The target is a UPF0033 domain-containing protein from an unclassified member of the Desulfobacteraceae, and the sequence may be just one domain of it: MLQKNIHHLDIRGAIAPITFLQVNRAFREMKHGEILEIQGDDADTRQDIFQVMNMFHYQIVGIEDRKTFFRICLKKR
The starting binder is a nanobody of 115 residues, numbered sequentially along the chain: QVQLQESGGGLVQAGGSLRLSCAASGSVSSFAFVTWYRQAPGKQREWVATMLTERRLWYASSVEGRFTLSRDNAKNTVYLQMNSLKPEDTAVYYCNLNEGEDEYWGQGTQVTVSS

Predicted complex (target, then binder):
């Protein structure tokens, strides 16, 4: 049951609020059990994303966090 | 369920001010966030401003320094204070509220800025 219905959102180089607005729209439109993989490049954007995610039911199924890069995989519950 | 009502639009001369309100009826989470869009005749809808929290606010470059977001949680209302208005600000302004799985739109309020 790996890698089924994975959505990819690359927001590297994008500036808030476009970043989290895109995440919000993408996640809202996903079905239960689908995964969103988000690639971004700054910590404030990551924080804004999780602020948006407070309003959803999700599970973190992967996270890679470095100084100039992050990748977050969120499964919609 | 939530209904949004925009108000505060009208006709104003260039350089003038208006305050738009986006009032939500019904139960709304304090985690909901609000975005303002506008649409001028013959143009695509354009993003104006977003309030994610009271401390995380963003504005389009065309309005930054002139427009200010605020909110009154007791009234479930978000305000858009519009100062130094220009004819190019003429548009129907829409508020959009996101609350997780739910997205709500108001019917819009007309702002007309005469030169």
């Amino acid at each position: 049951m790996l890698q089924k219905n994975i959505h990819h959102l690359d927001i590297r180089g994008a500036i808030a609020p476009i970043t989290f607005l895109q995440v919000n729209r993408a996640f809202r439109e996903m079905k239960h059990g689908e995964i969103l993989e988000i690639q971004g490049d700054d910590a404030d954007t990551r924080q804004d994303i999780f602020q948006v995610m407070n309003m959803f039911h999700y599970q973190i199924v992967g996270i890679e966090d470095r100084k100039t890069f992050f990748r977050i995989c969120l499964k919609k519950r | 369920q939530v209904q949004l009502q925009e108000s505060g639009g009208g006709l104003v001369q260039a350089g003038g001010s208006l305050r738009l309100s986006c009032a939500a009826s019904g139960s709304v989470s304090s985690f909901a966030f609000v975005t303002w869009y506008r649409q001028a005749p013959g143009k695509q809808r354009e993003w104006v401003a977003t309030m994610l929290t009271e401390r995380r606010l963003w504005y389009a470059s065309s309005v930054e320094g002139r427009f200010t977001l605020s909110r009154d949680n007791a009234k479930n209302t978000v305000y858009l204070q519009m100062n130094s208005l220009k004819p190019e600000d003429t548009a129907v302004y829409y508020c959009n509220l996101n609350e997780g799985e739910d997205e709500y739109w108001g019917q819009g309020t007309q702002v007309t800025v005469s030169s």

Every structure and every binding effect in these notes is computed, by scoring interfaces that a model generates; nothing is measured.

In the starting pose, the nanobody sits mainly on the target's helices. From CDR1, F33 packs against the target's L21, N24 and V52, while S29 and F31 rest on its M55. W47, in the framework, meets P17. In CDR2, W58 covers A16, P17, F20 and D48, with T50, L52 and T53 alongside, and R56 forms a salt bridge with D48. In CDR3, N98 hydrogen-bonds to N24 and R28, E99 lies on M55, E101 pairs with K76 while packing on F56, and E103 pairs with R28. This design is the first incumbent, and each round mutates the best design so far.

Round 1 combines L52F in CDR2 with N98Q in CDR3. L52 packs on the target's F20, D48 and Q51; N98 holds the hydrogen bonds to N24 and R28. So, the L52F and N98Q variant versus the incumbent: it is predicted to bind much weaker, and the incumbent stays. The model gives no pose reliable enough to read new contacts from. Both replacements are larger, so crowding is a possible cause, but the pair cannot say which mutation does the harm.

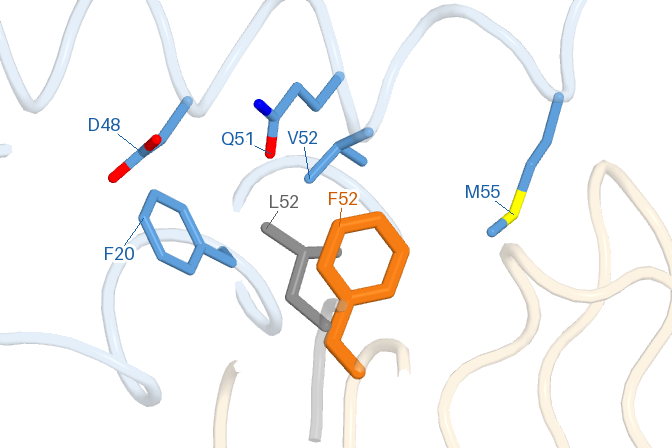
Close-up of L52F, with the old side chain in gray, the new one in orange and the target's F20, D48, Q51, V52 and M55 in blue. Throughout, dashed lines are the polar contacts of just the one model drawn; the text counts only contacts that most of the models share.

Round 2 tries R55E, a charge reversal in CDR2. R55 makes no steady contact with the target. With the incumbent as the baseline, R55E is predicted to raise affinity for the target, so E55 is carried forward. The new glutamate has no steady contact either, and the contacts do not explain the gain.

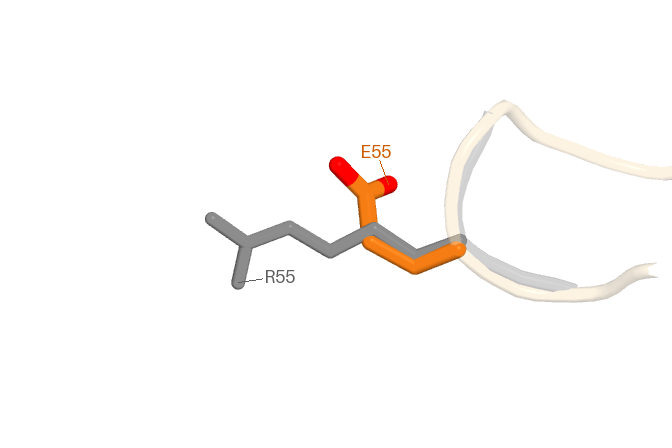
Close-up of R55E, where no target residue is close enough to be drawn.

Round 3 turns to W58F in CDR2. W58 spreads over the target's A16, P17, F20 and D48. Binding of this binder to the target, given W58F, is predicted to drop sharply, and the incumbent stays. No trustworthy pose comes back. Phenylalanine is aromatic but smaller than tryptophan, so it probably leaves part of this surface uncovered.

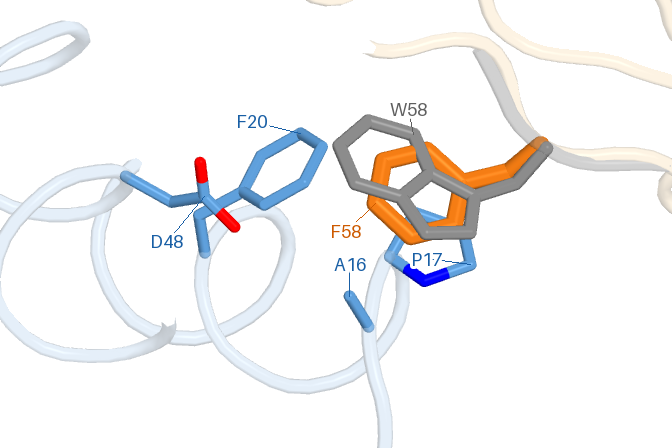
Close-up of W58F, laid onto the earlier design's pose, with the target's A16, P17, F20 and D48 drawn.

Round 4 places a different aromatic at the same position, W58Y. The residue being replaced is still the tryptophan over A16, P17, F20 and D48. The binder with W58Y should, by prediction, bind the target far less avidly than the incumbent, which is kept. Again the interface cannot be modelled with confidence. Tyrosine brings a hydroxyl but is also smaller than tryptophan, so lost size is a reasonable inference.

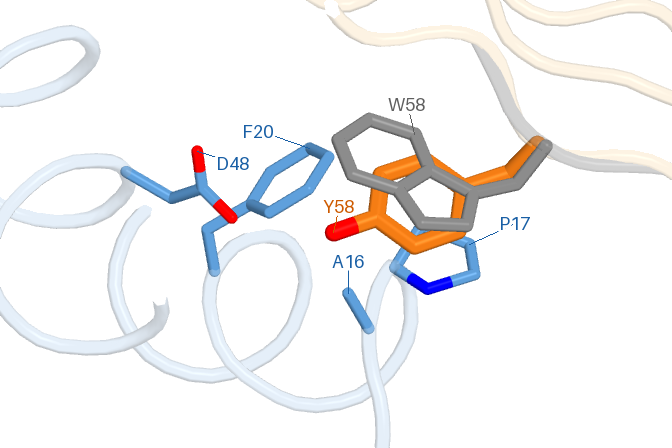
Close-up of W58Y, laid onto the earlier design's pose, with the target's A16, P17, F20 and D48 drawn.

Round 5 makes E99Q in CDR3, which removes a negative charge and hardly changes the size. In the incumbent, E99 only grazes the target's M55. Note: with E99Q in place, the binder plausibly binds the target better, as predicted, and Q99 is carried forward. Q99 now packs properly against M55. A neutral side chain likely suits the uncharged methionine better than a carboxylate does.

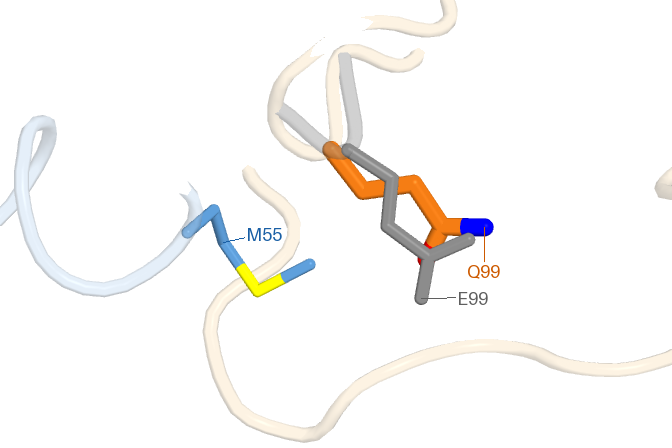
Close-up of E99Q, with the target's M55 drawn.

Round 6 pairs Q99M with G100Y, side by side in CDR3. Q99 packs on the target's M55; G100 lies near N24, R28, M55 and F56 with only slight contact. So, the Q99M and G100Y variant versus the incumbent: it is predicted to bind much weaker, and neither mutation is kept. The pose is too uncertain to read. Swapping glycine for tyrosine adds a great deal of bulk, which may not fit, but this round does not separate the two changes.

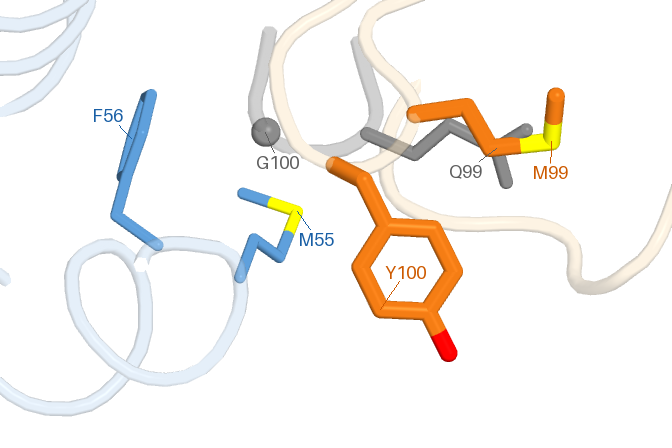
Close-up of Q99M and G100Y, with the target's M55 and F56 drawn.

Round 7 joins T53L in CDR2 to G100N in CDR3. T53 packs on the target's Q51, and G100 has the same light contacts as before. With the incumbent as the baseline, T53L plus G100N is predicted to lower affinity for the target by a large margin, so the incumbent stays. No dependable contacts emerge. Leucine gives up threonine's hydroxyl and asparagine adds a side chain where there was none; either could be responsible.

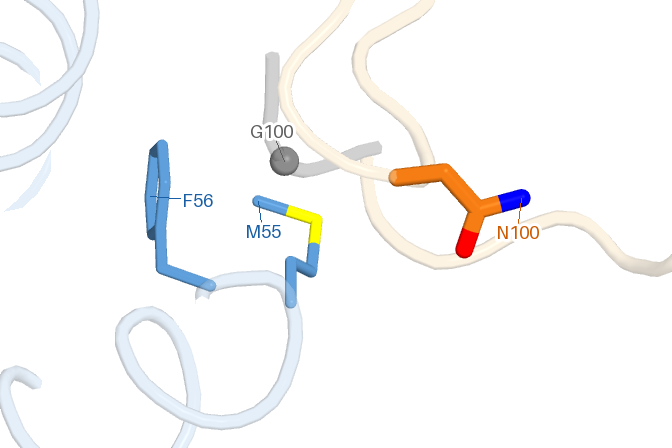
Close-up of G100N, with the target's M55 and F56 drawn.

Round 8 shortens an acid in CDR3, E101D. E101 packs on the target's F56 and forms a salt bridge with K76. Binding of this binder to the target, given E101D, is predicted to drop, and E101 remains. D101 keeps both contacts, yet the binder's F33 loses its packing on F20 and V52. The shorter side chain may slightly shift how the binder settles.

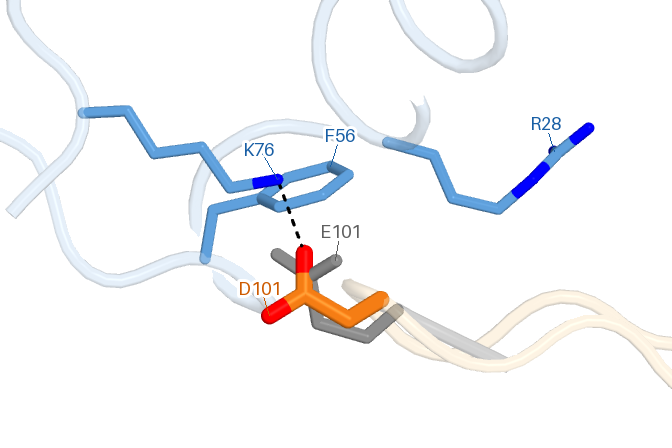
Close-up of E101D, with the target's R28, F56 and K76 drawn.

Round 9 lengthens the neighboring acid, D102E. D102 makes only a marginal contact with the target's R28. The binder with D102E should, by prediction, bind the target about as avidly as the incumbent, so D102 is retained. E102 touches R28 just as lightly. The charge is unchanged and the position lies at the margin of the interface, which fits the flat result.

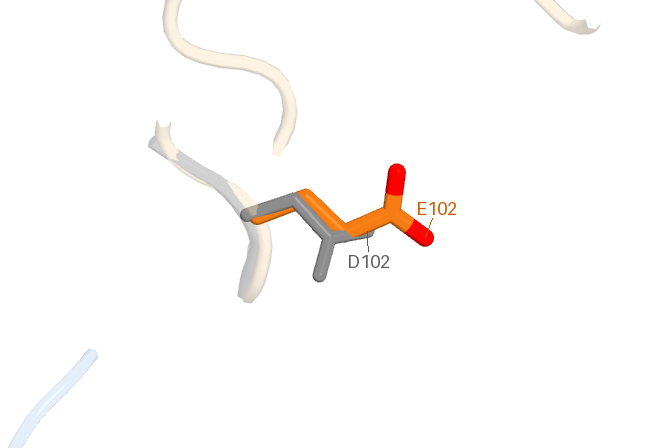
Close-up of D102E, where no target residue is close enough to be drawn.

Round 10 tests G100Y by itself. The glycine sits near the target's N24, R28, M55 and F56 without pressing on any of them. Note: with G100Y in place, the binder plausibly binds the target much worse, as predicted, and G100 stays. Y100 does gain packing on M55, but S29 loses its contact with M55, F33 loses F20, and N98 loses its hydrogen bond to N24. The bulky ring probably displaces its neighbors, costing more than it adds.

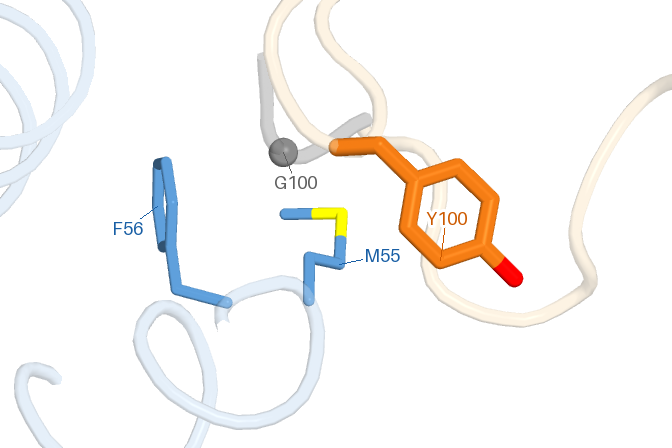
Close-up of G100Y, with the target's M55 and F56 drawn.

Round 11 adds one hydroxyl in CDR1 through F33Y. F33 packs on the target's F20, L21, N24 and V52. So, the F33Y variant versus the incumbent: it is predicted to bind much weaker, and F33 is kept. The model does not settle on a clear pose. A polar hydroxyl is likely unwelcome among mostly greasy side chains.

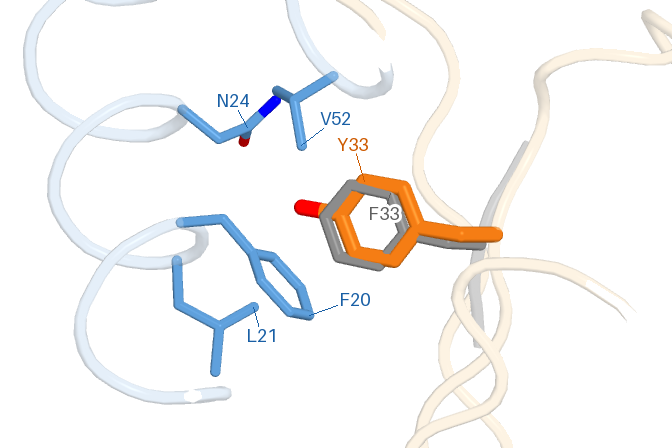
Close-up of F33Y, with the target's F20, L21, N24 and V52 drawn.

Round 12 tries T53V in CDR2, which replaces a hydroxyl with a methyl at nearly constant size. T53 packs on the target's Q51. With the incumbent as the baseline, T53V is predicted to lower affinity for the target sharply, so T53 stays. V53 still packs on Q51, and the contacts do not account for so large a loss. The missing polarity beside a polar glutamine may contribute.

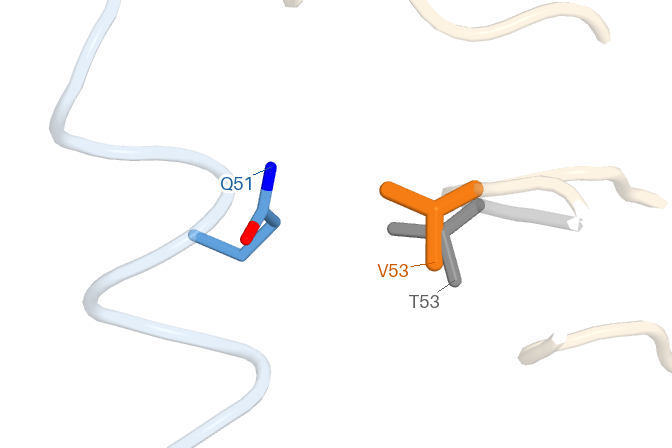
Close-up of T53V, with the target's Q51 drawn.

Round 13 swaps one positive charge for another, R56K. R56 forms a salt bridge with the target's D48. Binding of this binder to the target, given R56K, is predicted to drop steeply, and R56 stays. K56 still pairs with D48, so the listed contacts do not explain the fall. Lysine's charged group is smaller than arginine's, and may serve this site less well.

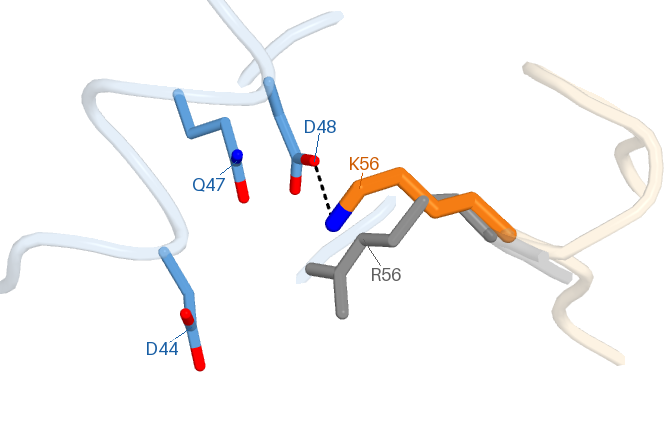
Close-up of R56K, with the target's D44, Q47 and D48 drawn.

Round 14 puts a negative charge in CDR1 with F31E. F31 packs on the target's N54 and M55. The binder with F31E should, by prediction, bind the target less avidly than the incumbent, which is kept. The modelled binder takes up a different pose, in which E31 lies against the target's L2. A charged side chain is probably a poor partner for M55.

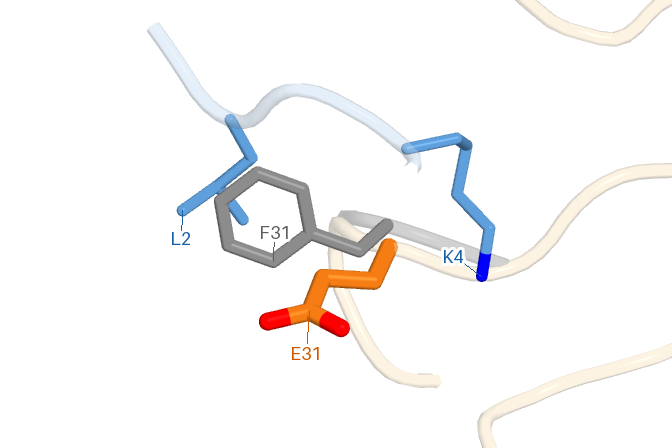
Close-up of F31E, with the old binder laid onto the new pose and the target's L2 and K4 drawn.

Round 15 examines L52F alone. L52 packs on the target's F20, D48 and Q51. Note: with L52F in place, the binder plausibly binds the target much worse, as predicted, and L52 stays. No firm pose is available. The larger, rigid ring likely does not fit the space leucine fills, so this mutation is harmful without N98Q; the effect of N98Q itself remains unknown.

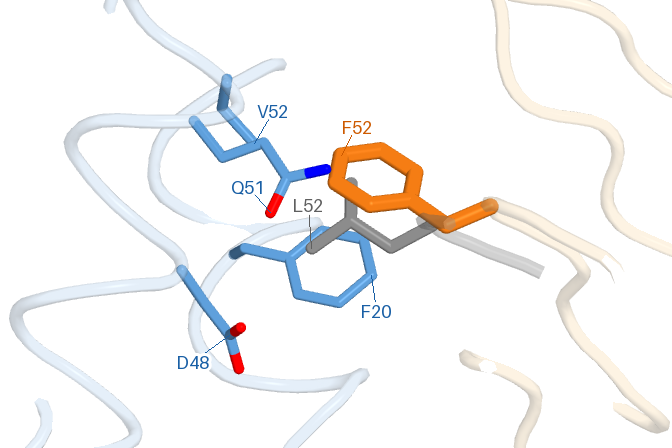
Close-up of L52F, with the target's F20, D48, Q51 and V52 drawn.

Round 16 cuts the CDR2 tryptophan back to a methyl group, W58A. W58 still covers the target's A16, P17, F20 and D48. So, the W58A variant versus the incumbent: it is predicted to bind much weaker, and W58 stays. The modelled pose changes, and A58 now packs on the target's E64. Alanine is far too small to replace the tryptophan's broad surface, which probably helps hold the original pose.

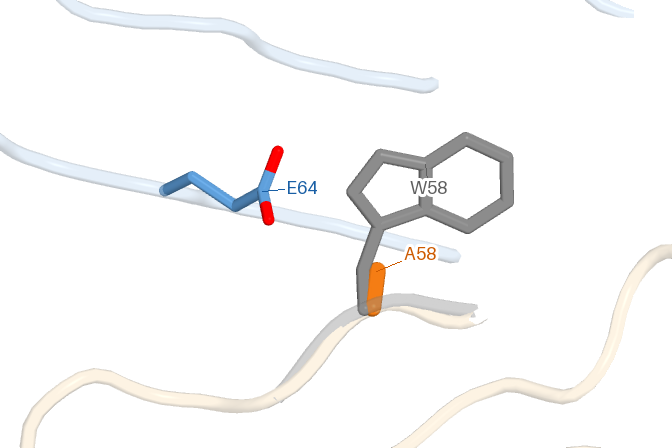
Close-up of W58A, with the old binder laid onto the new pose and the target's E64 drawn.

Round 17 makes two CDR1 mutations together, F31N and T35N. F31 packs on the target's N54 and M55; T35 makes slight contact with L21. With the incumbent as the baseline, F31N plus T35N is predicted to raise affinity for the target, and both are carried forward. N31 keeps M55 but drops N54, N35 still only skims L21, and F33 loses F20. The contacts do not explain the gain, and neither mutation can claim it alone.

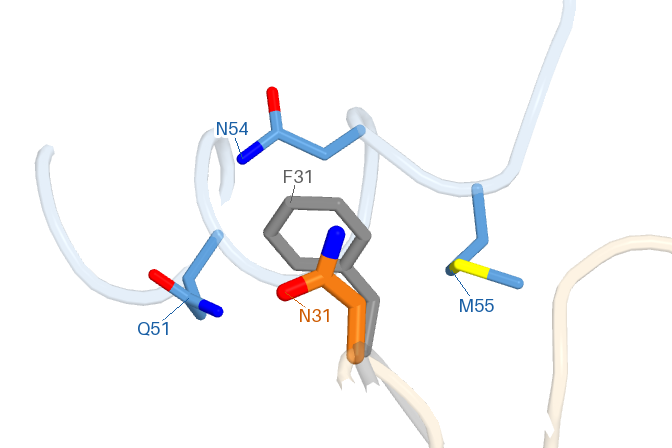
Close-up of F31N, with the target's Q51, N54 and M55 drawn.

Round 18 changes the new asparagine to an acid, N35D. N35 has only its slight contact with the target's L21. Binding of this binder to the target, given N35D, is predicted to drop, and N35 stays. D35 touches L21 just as lightly. The two side chains are nearly the same size, so the added negative charge near a greasy leucine is the likelier problem.

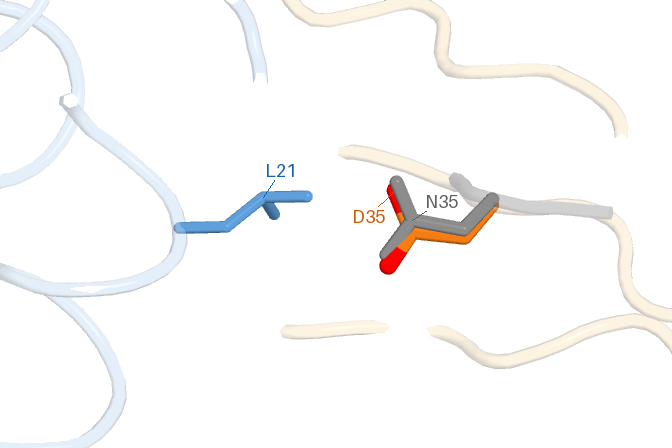
Close-up of N35D, with the target's L21 drawn.

The overall best is therefore the incumbent from round 17, carrying R55E, E99Q, F31N and T35N. It is predicted to bind far better than the starting design, through a confidently modelled interface: QVQLQESGGGLVQAGGSLRLSCAASGSVSSNAFVNWYRQAPGKQREWVATMLTEERLWYASSVEGRFTLSRDNAKNTVYLQMNSLKPEDTAVYYCNLNQGEDEYWGQGTQVTVSS

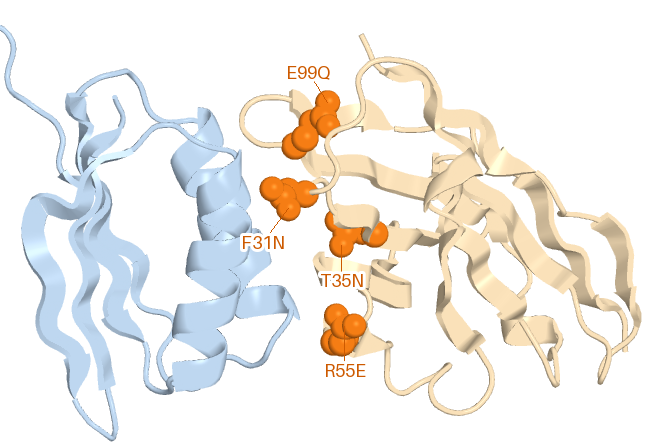
The whole final complex, with the target in pale blue, the binder in pale orange and the side chains that differ from the start as orange spheres.

What this target wants, as far as the predictions go, is a close fit over its helices with charges placed selectively. At position 58 they favor tryptophan over A16, P17, F20 and D48; phenylalanine, tyrosine and alanine all fall far short. Position 33 favors phenylalanine against L21, N24 and V52, without an added hydroxyl. Position 52 favors leucine over phenylalanine, and position 53 favors threonine over valine.

Among the charged contacts, arginine at 56 is favored over lysine opposite D48, and glutamate at 101 over aspartate near F56 and K76. E103 pairs with R28 throughout the readable design interfaces described here, but it is never mutated, so its importance is untested.

Around M55, the predictions favor neutral side chains: glutamine beats glutamate at 99, and glutamate does poorly at 31. Asparagine at 31 appears in the best design, though its share of the gain is tied up with T35N. At 35, asparagine is favored over aspartate. Glycine at 100 is best left small, since tyrosine there is costly by itself; asparagine was tried only alongside T53L, so its own effect is unclear. Finally, R55E helps without touching the target, a reminder that a contact list does not capture everything the predictions respond to.